# Changing a nanobody against a DUF1508 domain-containing protein

Target, an Amycolatopsis DUF1508 domain-containing protein (possibly one domain of it): MKNADDRRPGNVRTPRFQLIGGHDGSTRWRLLGSNNVSLGLGVVDYRDSTECATAIQWLCRNLSRTRMDLTHLNGIQWRWVLHSGSGPIATATRPYGRKIEAKRGYERFVAAVGIAAESGSDGRILDWRAKYRLDSPP

Starting nanobody and first baseline, numbered sequentially along the chain: EVQLVESGGGLVQAGGSLRLSCAASGSISSIFMEGWYRQAPGKQRVVVASILSSGTAIYSNSVKGRFTISRDNAKNTVYLQMNSLKPEDTAVYYCWLLDDDLNSYWGQGTQVTVSS

In silico complex, binder last:
């Protein structure tokens, strides 16, 4: 029987973190899925890429110490928000129309964190992109 | 473009209180999160308190029970009530806003100095 691996085209990528730089040298991150769709964004502006990378590594090692809340936006949309003991650290890249979709989006984010952590080398989990404003659509 | 203006910083004795304000102006379509960060000399900027558009407030452990974040939607203003201030609260406090498109905006900062 043909294995699913035989049908993996060269355009499928491992989930991975990507650094996004700001005008002022600040850095944020996003987590890209295997289809290059952003599954989530860091909400903290870090001083530099080293701080941002440290925060990513902390997240990868300490996901069980975080808590997710579902936030209802303007009465019609939902986002998941991930909190550490010191405050919010990540959110969905885009809102969802239904609460269950946001929850499932979070589950995909969590799975992708695990894969990115396992496949990223020490100091090599990061992909750099000049900030296009964290706000600009792909 | 969104502009954030902080006010209310200053010098206060330990045990005292201050109320910081952050007024947002400009082309504000929708607000996802707002909050306050602080940066002490030689230290990294860290989150102090944040408030989601739902009204849920989140505090760092170092300020829980002493600080209260709140929002006046009519004025597009977020406040930080800081009670029982300690010398270690001395820092520049920055207002922060994240809109629904995840655009991040920062204020210029306001100095808070707590004397022992």
């Amino acid at each position: 029987m043909k294995n699913a691996d035989d049908r993996r085209p060269g355009n499928v990528r491992t989930p991975r973190f990507q650094l996004i730089g700001g005008h002022d040298g600040s850095t944020r991150w996003r987590l890209l899925g295997s289809n290059n769709v952003s599954l989530g964004l860091g909400v903290v502006d870090y001083r530099d890429s080293t701080e941002c990378a440290t925060a990513i590594q902390w997240l990868c090692r300490n996901l069980s110490r975080t808590r997710m809340d579902l936030t209802h936006l303007n009465g019609i949309q939902w986002r998941w928000v991930l909190h550490s003991g010191s405050g919010p650290i990540a959110t969905a890249t885009r809102p969802y129309g239904r609460k269950i979709e946001a929850k499932r989006g979070y589950e995909r984010f969590v799975a992708a964190v695990g894969i990115a952590a396992e496949s990223g080398s020490d100091g090599r989990i990061l992909d750099w992109r000049a900030k296009y404003r964290l706000d600009s659509p792909p | 473009e969104v502009q954030l203006v902080e006010s209310g910083g200053g010098l206060v004795q330990a045990g005292g209180s201050l109320r910081l304000s952050c007024a947002a102006s400009g082309s504000i379509s929708s607000i996802f999160m707002e909050g306050w960060y602080r940066q002490a000399p030689g230290k990294q900027r860290v989150v102090v308190a944040s408030i989601l558009s739902s009204g849920t407030a989140i505090y760092s452990n170092s300020v829980k029970g002493r600080f209260t974040i709140s929002r006046d939607n009519a004025k597009n203003t977020v406040y930080l009530q800081m009670n029982s201030l300690k010398p270690e609260d001395t820092a520049v406090y920055y207002c922060w806003l994240l809109d629904d498109d995840l655009n991040s905006y920062w204020g210029q900062g306001t100095q808070v100095t707590v004397s022992s």

All structures and binding outcomes here are computed predictions, not measurements.

## Ser50Glu, Ile58Tyr and Asp101Tyr

Are these changes a good or bad idea for binding?

Result: A bad idea; predicted binding drops sharply.

In the baseline's CDR2, Ser50 rests on target Pro88 and Ile58 on target His83, while Asp101 in CDR3 has no steady partner. The candidate cannot be placed reliably. Crowding or a buried charge could be responsible, but no single change can be blamed.

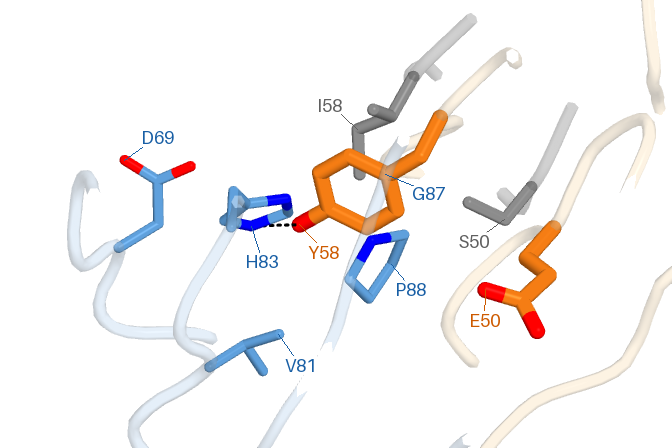
Ile58Tyr and Ser50Glu near target His83 and Pro88, with old side chains gray, new ones orange and target residues blue. These views use one predicted model apiece and draw its polar contacts as dashes; the text follows the consensus of the predictions, so the two can differ.

## Ser30Pro

Does Ser30Pro strengthen the binder's hold?

Result: No, predicted binding stays roughly where it was.

Ser30 in CDR1 only grazes target Asn74, and proline makes no lasting contact, so little seems at stake. The baseline stays.

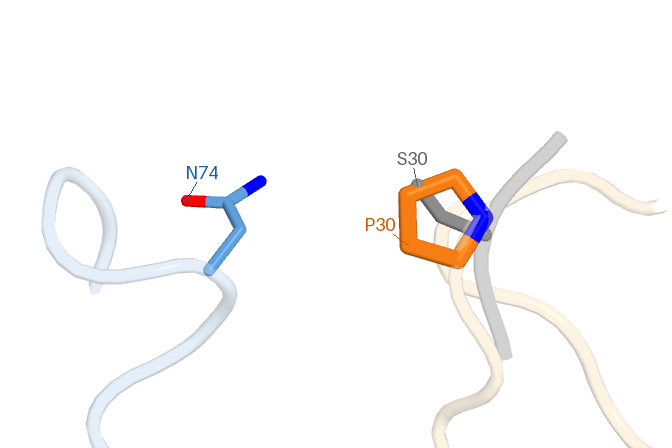
Ser30Pro beside target Asn74.

## Asp100Ala and Asp101Gly

Does this CDR3 pair compromise binding?

Result: No, it is a predicted improvement and becomes the baseline.

Position 100 loses its hydrogen bond to target Asn74 but keeps its backbone bond to target Arg79. Position 101 remains without a steady contact. Binder Leu52 gains packing on target Thr71 and binder Ser53 bonds to the target's His72 backbone, though some packing elsewhere disappears. A more flexible, less charged loop may settle better, but the two changes share the credit.

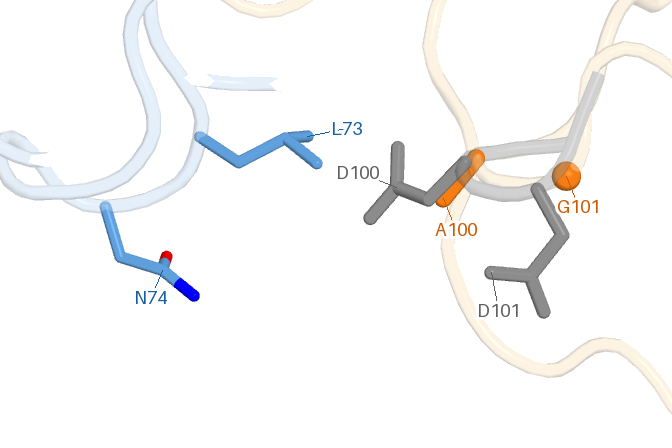
Asp100Ala and Asp101Gly with target Leu73 and Asn74.

## Ser53Glu, Ile58Leu and Asn103Ser

Good idea or bad idea?

Result: Bad idea; modelled binding falls.

In CDR2, Glu53 trades serine's bond to the target's His72 backbone for packing on target Leu73, while Leu58 still meets target His83. Position 103 in CDR3 loses a marginal touch on target His23. Binder Leu52 and Ser54 also lose contacts with target Thr71, suggesting that a loosened CDR2 outweighs gains elsewhere.

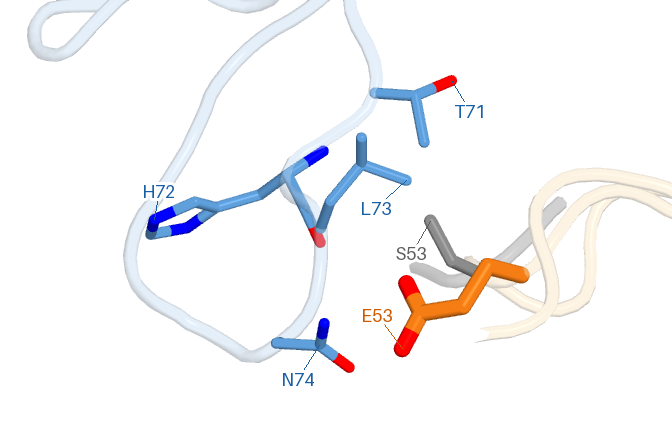
Ser53Glu beside target Thr71, His72 and Leu73.

## Ser104Thr

Does Ser104Thr tighten the grip on the target?

Result: No, predicted binding gets much weaker.

In this baseline, CDR3's Ser104 hydrogen-bonds to target Arg28. Threonine keeps the hydroxyl, yet yields no dependable binding pose. Its extra methyl group, branching close to the backbone, may not fit or may strain the loop.

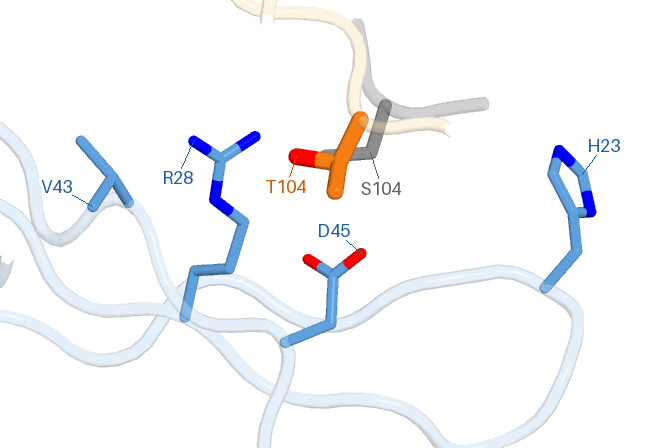
Ser104Thr among target Arg28, Val43 and Asp45.

## Ser53Glu and Leu98Ala

Do these changes compromise binding?

Result: Yes, severely, according to the prediction.

Glu53 bonds to target Thr71 instead of the His72 backbone, and binder Leu52 and Ser54 again lose contacts with that threonine. In CDR3, Ala98 gives up leucine's packing on target Val43. Both losses plausibly matter, despite new contacts elsewhere.

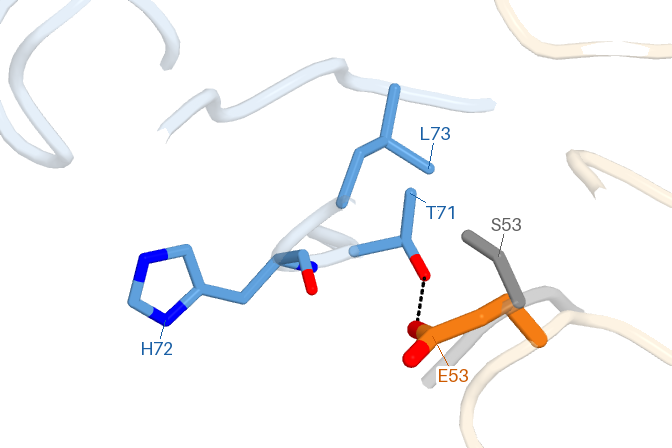
Ser53Glu with target Thr71, His72 and Leu73.

## Ser54Asn

Is Ser54Asn a good idea for binding?

Result: No, expected affinity drops.

Ser54 in CDR2 packs against target Thr71 and hydrogen-bonds to it through both backbone and side chain. Asparagine keeps only side-chain bonding. Binder Phe32 regains contact with target Leu73, but the smaller serine probably lets CDR2 sit closer to the target strand.

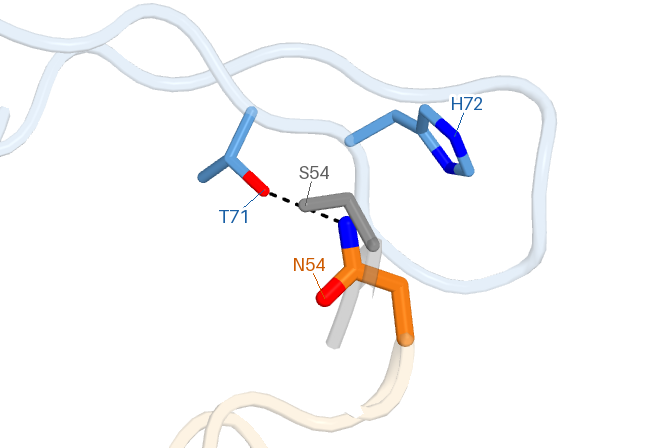
Ser54Asn next to target Thr71 and His72.

## Ser50Gly

Does Ser50Gly strengthen binding?

Result: No, the prediction is far weaker.

Ser50 only brushes target Pro88, yet without its side chain the model finds no convincing complex. That slight contact does not explain the loss; serine may instead support the nanobody's own shape at the base of CDR2.

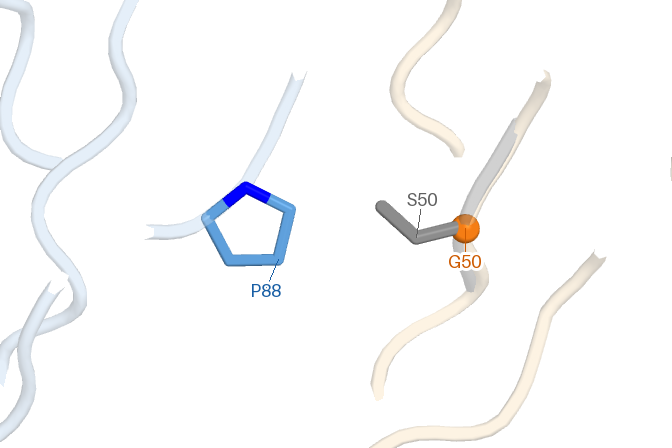
Ser50Gly near target Pro88, with the candidate laid onto the baseline's pose.

## Met33Trp

Does Met33Trp compromise binding?

Result: No, it brings a large predicted improvement and sets a new baseline.

Met33 in CDR1 lies against target Val81 and Pro88. Tryptophan keeps both and adds target His83, while binder Trp96 gains target Val43. The broad ring probably covers this largely nonpolar patch more fully, outweighing a partial loss of contact between binder Ser54 and target Thr71.

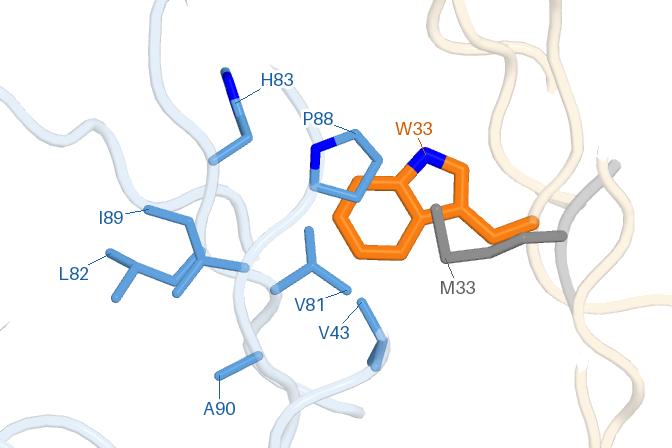
Met33Trp among target Val81, His83 and Pro88.

## Leu52Phe, Leu98Tyr and Ser104Gly

Is this trio a good or bad idea?

Result: A bad idea; computed binding falls steeply.

The baseline's Leu52 packs against target Thr71 and Val81, Leu98 meets target Val43, and Ser104 now bonds to target Asp45. The candidate has no trustworthy pose. The rings may overfill the leucine sites, and glycine cannot supply serine's bond, but these effects cannot be separated.

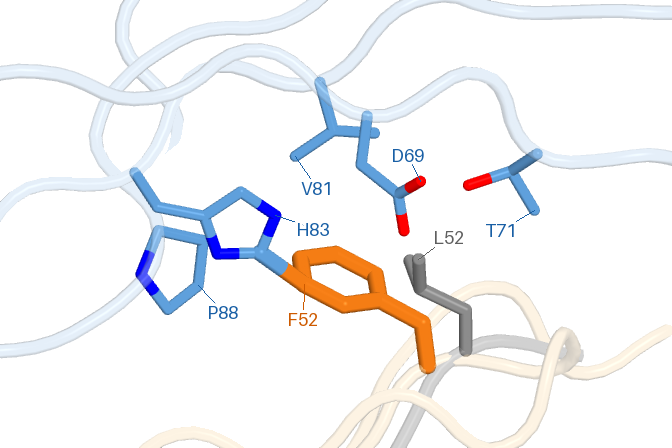
Leu52Phe near target Thr71 and Val81.

## Phe32Asp, Ser54Thr and Asn103Trp

Do these changes strengthen the hold?

Result: No, modelled binding is much weaker.

Phe32 in CDR1 covers target Thr71, Arg79, Val81 and Thr91. Aspartate instead forms a salt bridge with Arg79, bonds to Thr71 and touches target Leu73. Thr54 replaces a hydrogen bond to target Thr71 with packing on it and His72. Trp103 reaches target Asp135 and Ser136, where asparagine had no steady partner. These new contacts may not repay the cost of burying a charge and losing serine's bond.

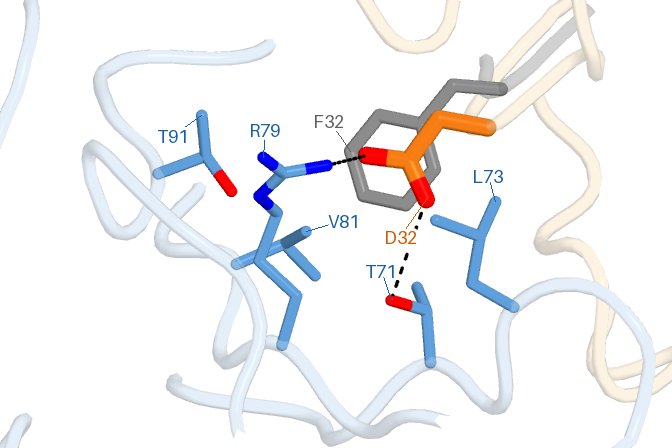
Phe32Asp among target Thr71, Leu73, Arg79 and Val81.

## Ser53Gly, Ser54Pro and Leu98Gly

Does this combination compromise binding?

Result: Yes, predicted binding suffers badly.

No credible pose emerges. The changes remove the hydroxyls that bond to the target's His72 backbone and Thr71, along with the side chain covering target Val43. Glycine and proline may also reshape CDR2.

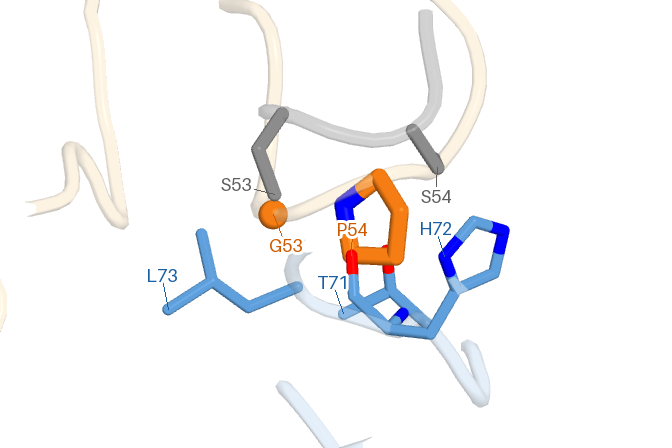
Ser53Gly and Ser54Pro near target Thr71 and His72, laid onto the baseline's pose.

## Trp33Val and Leu52Lys

Good idea or bad idea for affinity?

Result: Bad idea; predicted affinity plunges.

Both baseline residues press on target Val81, with Trp33 extending to target His83 and Pro88, and Leu52 to target Thr71. The candidate's placement is uncertain. Valine is probably too short to span the patch, and lysine brings charge to a nonpolar contact.

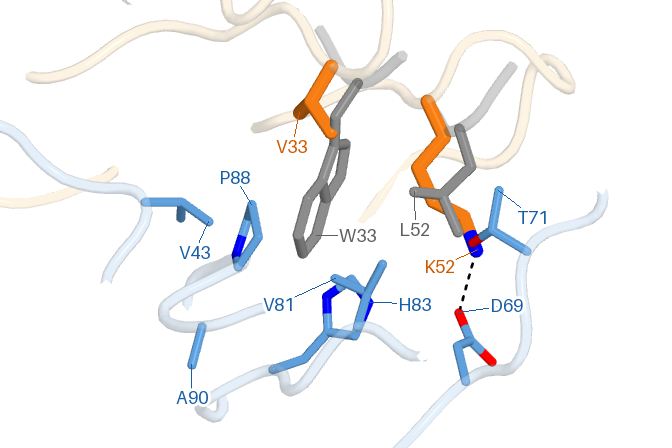
Trp33Val and Leu52Lys around target Thr71, Val81, His83 and Pro88.

## Ala100Asn, Gly101Tyr and Ser104Asp

Do these CDR3 changes strengthen binding?

Result: No, it is predicted to weaken greatly.

Ala100 skims target Leu73 and Arg79, Gly101 has no steady partner, and Ser104 bonds to target Asp45. The candidate finds no reliable pose. Asp104 could repel that target aspartate, although the other changes may contribute.

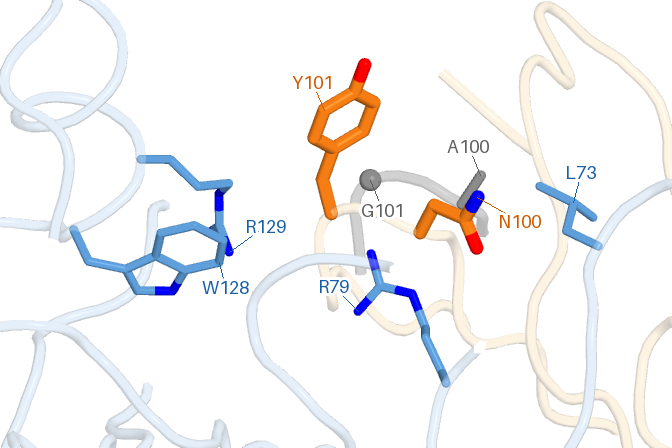
Ala100Asn and Gly101Tyr with target Leu73, Arg79, Trp128 and Arg129, laid onto the baseline's pose.

## Ala100Asp and Ser104Asn

Does this pair compromise binding?

Result: No, it about matches the baseline in the prediction.

Asp100, like alanine, only skims target Leu73 and Arg79, now brushing Asn74 too. Asn104 exchanges serine's bond to target Asp45 for packing there and a bond to the target's Val43 backbone. Binder Ser30 and Ser53 lose contacts. Gains and losses appear to cancel, and the baseline stays.

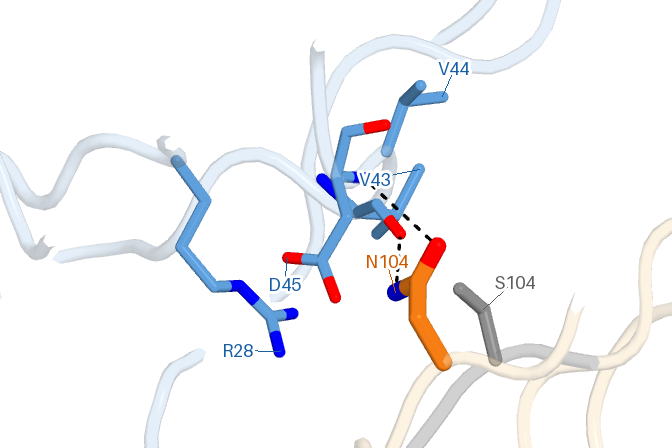
Ser104Asn among target Arg28, Val43 and Asp45.

## Phe32Lys and Leu98Phe

Are these changes a good idea?

Result: No, expected binding drops sharply.

The model cannot seat this candidate with confidence. Lysine replaces a ring lying against target Arg79 and Val81, so it may bring like charges together. Phenylalanine may be too bulky where leucine meets target Val43. Either could be responsible.

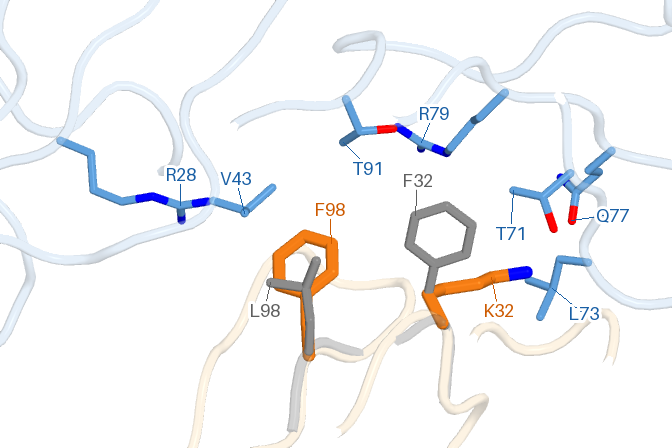
Phe32Lys and Leu98Phe with target Val43, Thr71 and Arg79, laid onto the baseline's pose.

## Trp96Met and Ser104Gln

Does this pair strengthen the hold?

Result: No, computed binding is far weaker.

In CDR3, Trp96 spans target Val43 and Pro88, and Ser104 bonds to target Asp45. Neither replacement keeps a steady contact, and binder Ser30 and Ser53 lose contacts too. Methionine may lack the necessary breadth, and glutamine may be too long to align its amide.

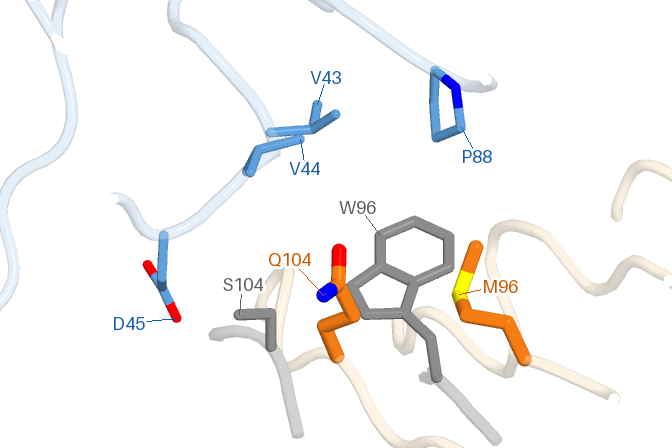
Ser104Gln and Trp96Met near target Val43, Asp45 and Pro88.

## Phe32Val, Ala100Asp and Ser104Asn

Do these changes compromise binding?

Result: No, predicted binding improves, and all three are kept.

Val32 packs on target Leu73 and Arg79, giving up phenylalanine's contacts with target Thr71, Val81 and Thr91. Asp100 turns alanine's light touch into a salt bridge and backbone bond with target Arg79. Asn104 keeps a bond to target Asp45 and adds one to the target's Val43 backbone. Binder Ser53 gains a backbone bond to target Thr71, while Trp96 leaves target Val43.

Ala100Asp and Ser104Asn alone made little predicted difference, so Phe32Val tips the balance in this background. The smaller side chain may let the neighboring loops settle closer.

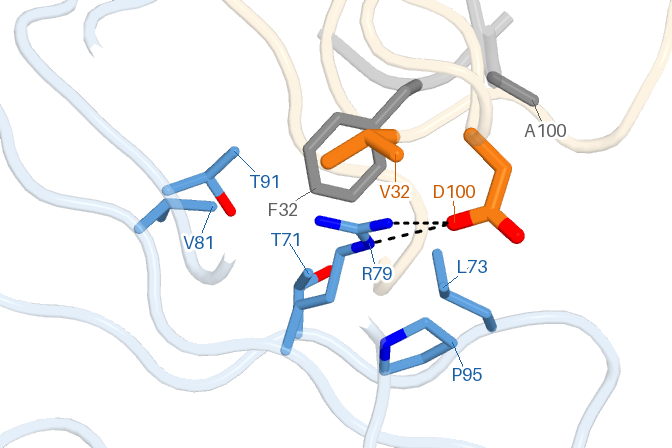
Phe32Val and Ala100Asp near target Leu73, Arg79 and Val81.

## The best design

This last candidate is the best overall, with a confidently modelled interface and far stronger predicted binding than the start. It carries Phe32Val, Met33Trp, Asp101Gly and Ser104Asn, with position 100 back to its original aspartate.

Final sequence: EVQLVESGGGLVQAGGSLRLSCAASGSISSIVWEGWYRQAPGKQRVVVASILSSGTAIYSNSVKGRFTISRDNAKNTVYLQMNSLKPEDTAVYYCWLLDDGLNNYWGQGTQVTVSS

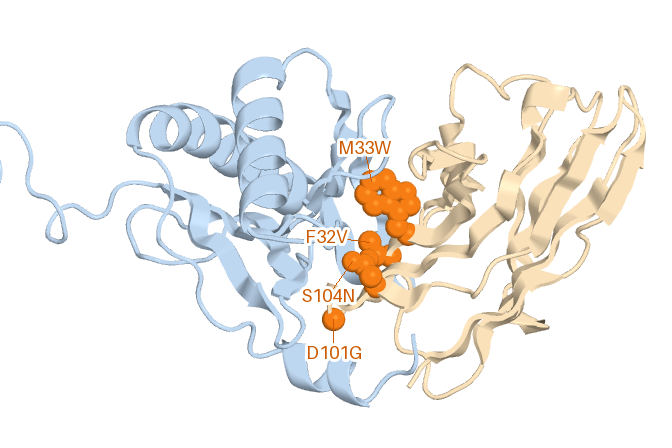
The final complex, with the target pale blue, the binder pale orange and side chains differing from the start as orange spheres.

## What this target wants

The predictions most clearly favor tryptophan at binder position 33, covering target Val81, His83 and Pro88. The best design surrounds it with nonpolar contacts: binder Leu52 on target Val81, Ile58 on His83, Trp96 on Pro88 and Leu98 on Val43. Binder Leu102, never varied, lies against target Leu41, Arg79, Thr91 and Thr93.

Along target Thr71 and His72, the predictions favor small hydrogen-bonding serines at binder positions 53 and 54. Near target Arg79 they favor the binder's Val32 with Asp100, in a loop carrying Gly101. Binder position 104 suits serine or asparagine facing target Asp45.

The clearest changes to avoid are Ser50Gly, Ser104Thr and, less severely, Ser54Asn, each unfavorable alone in the model. Charge at binder positions 32, 52 or 53, and replacements for Leu98, also accompany weaker predicted binding, but only in combinations, so those warnings are less certain.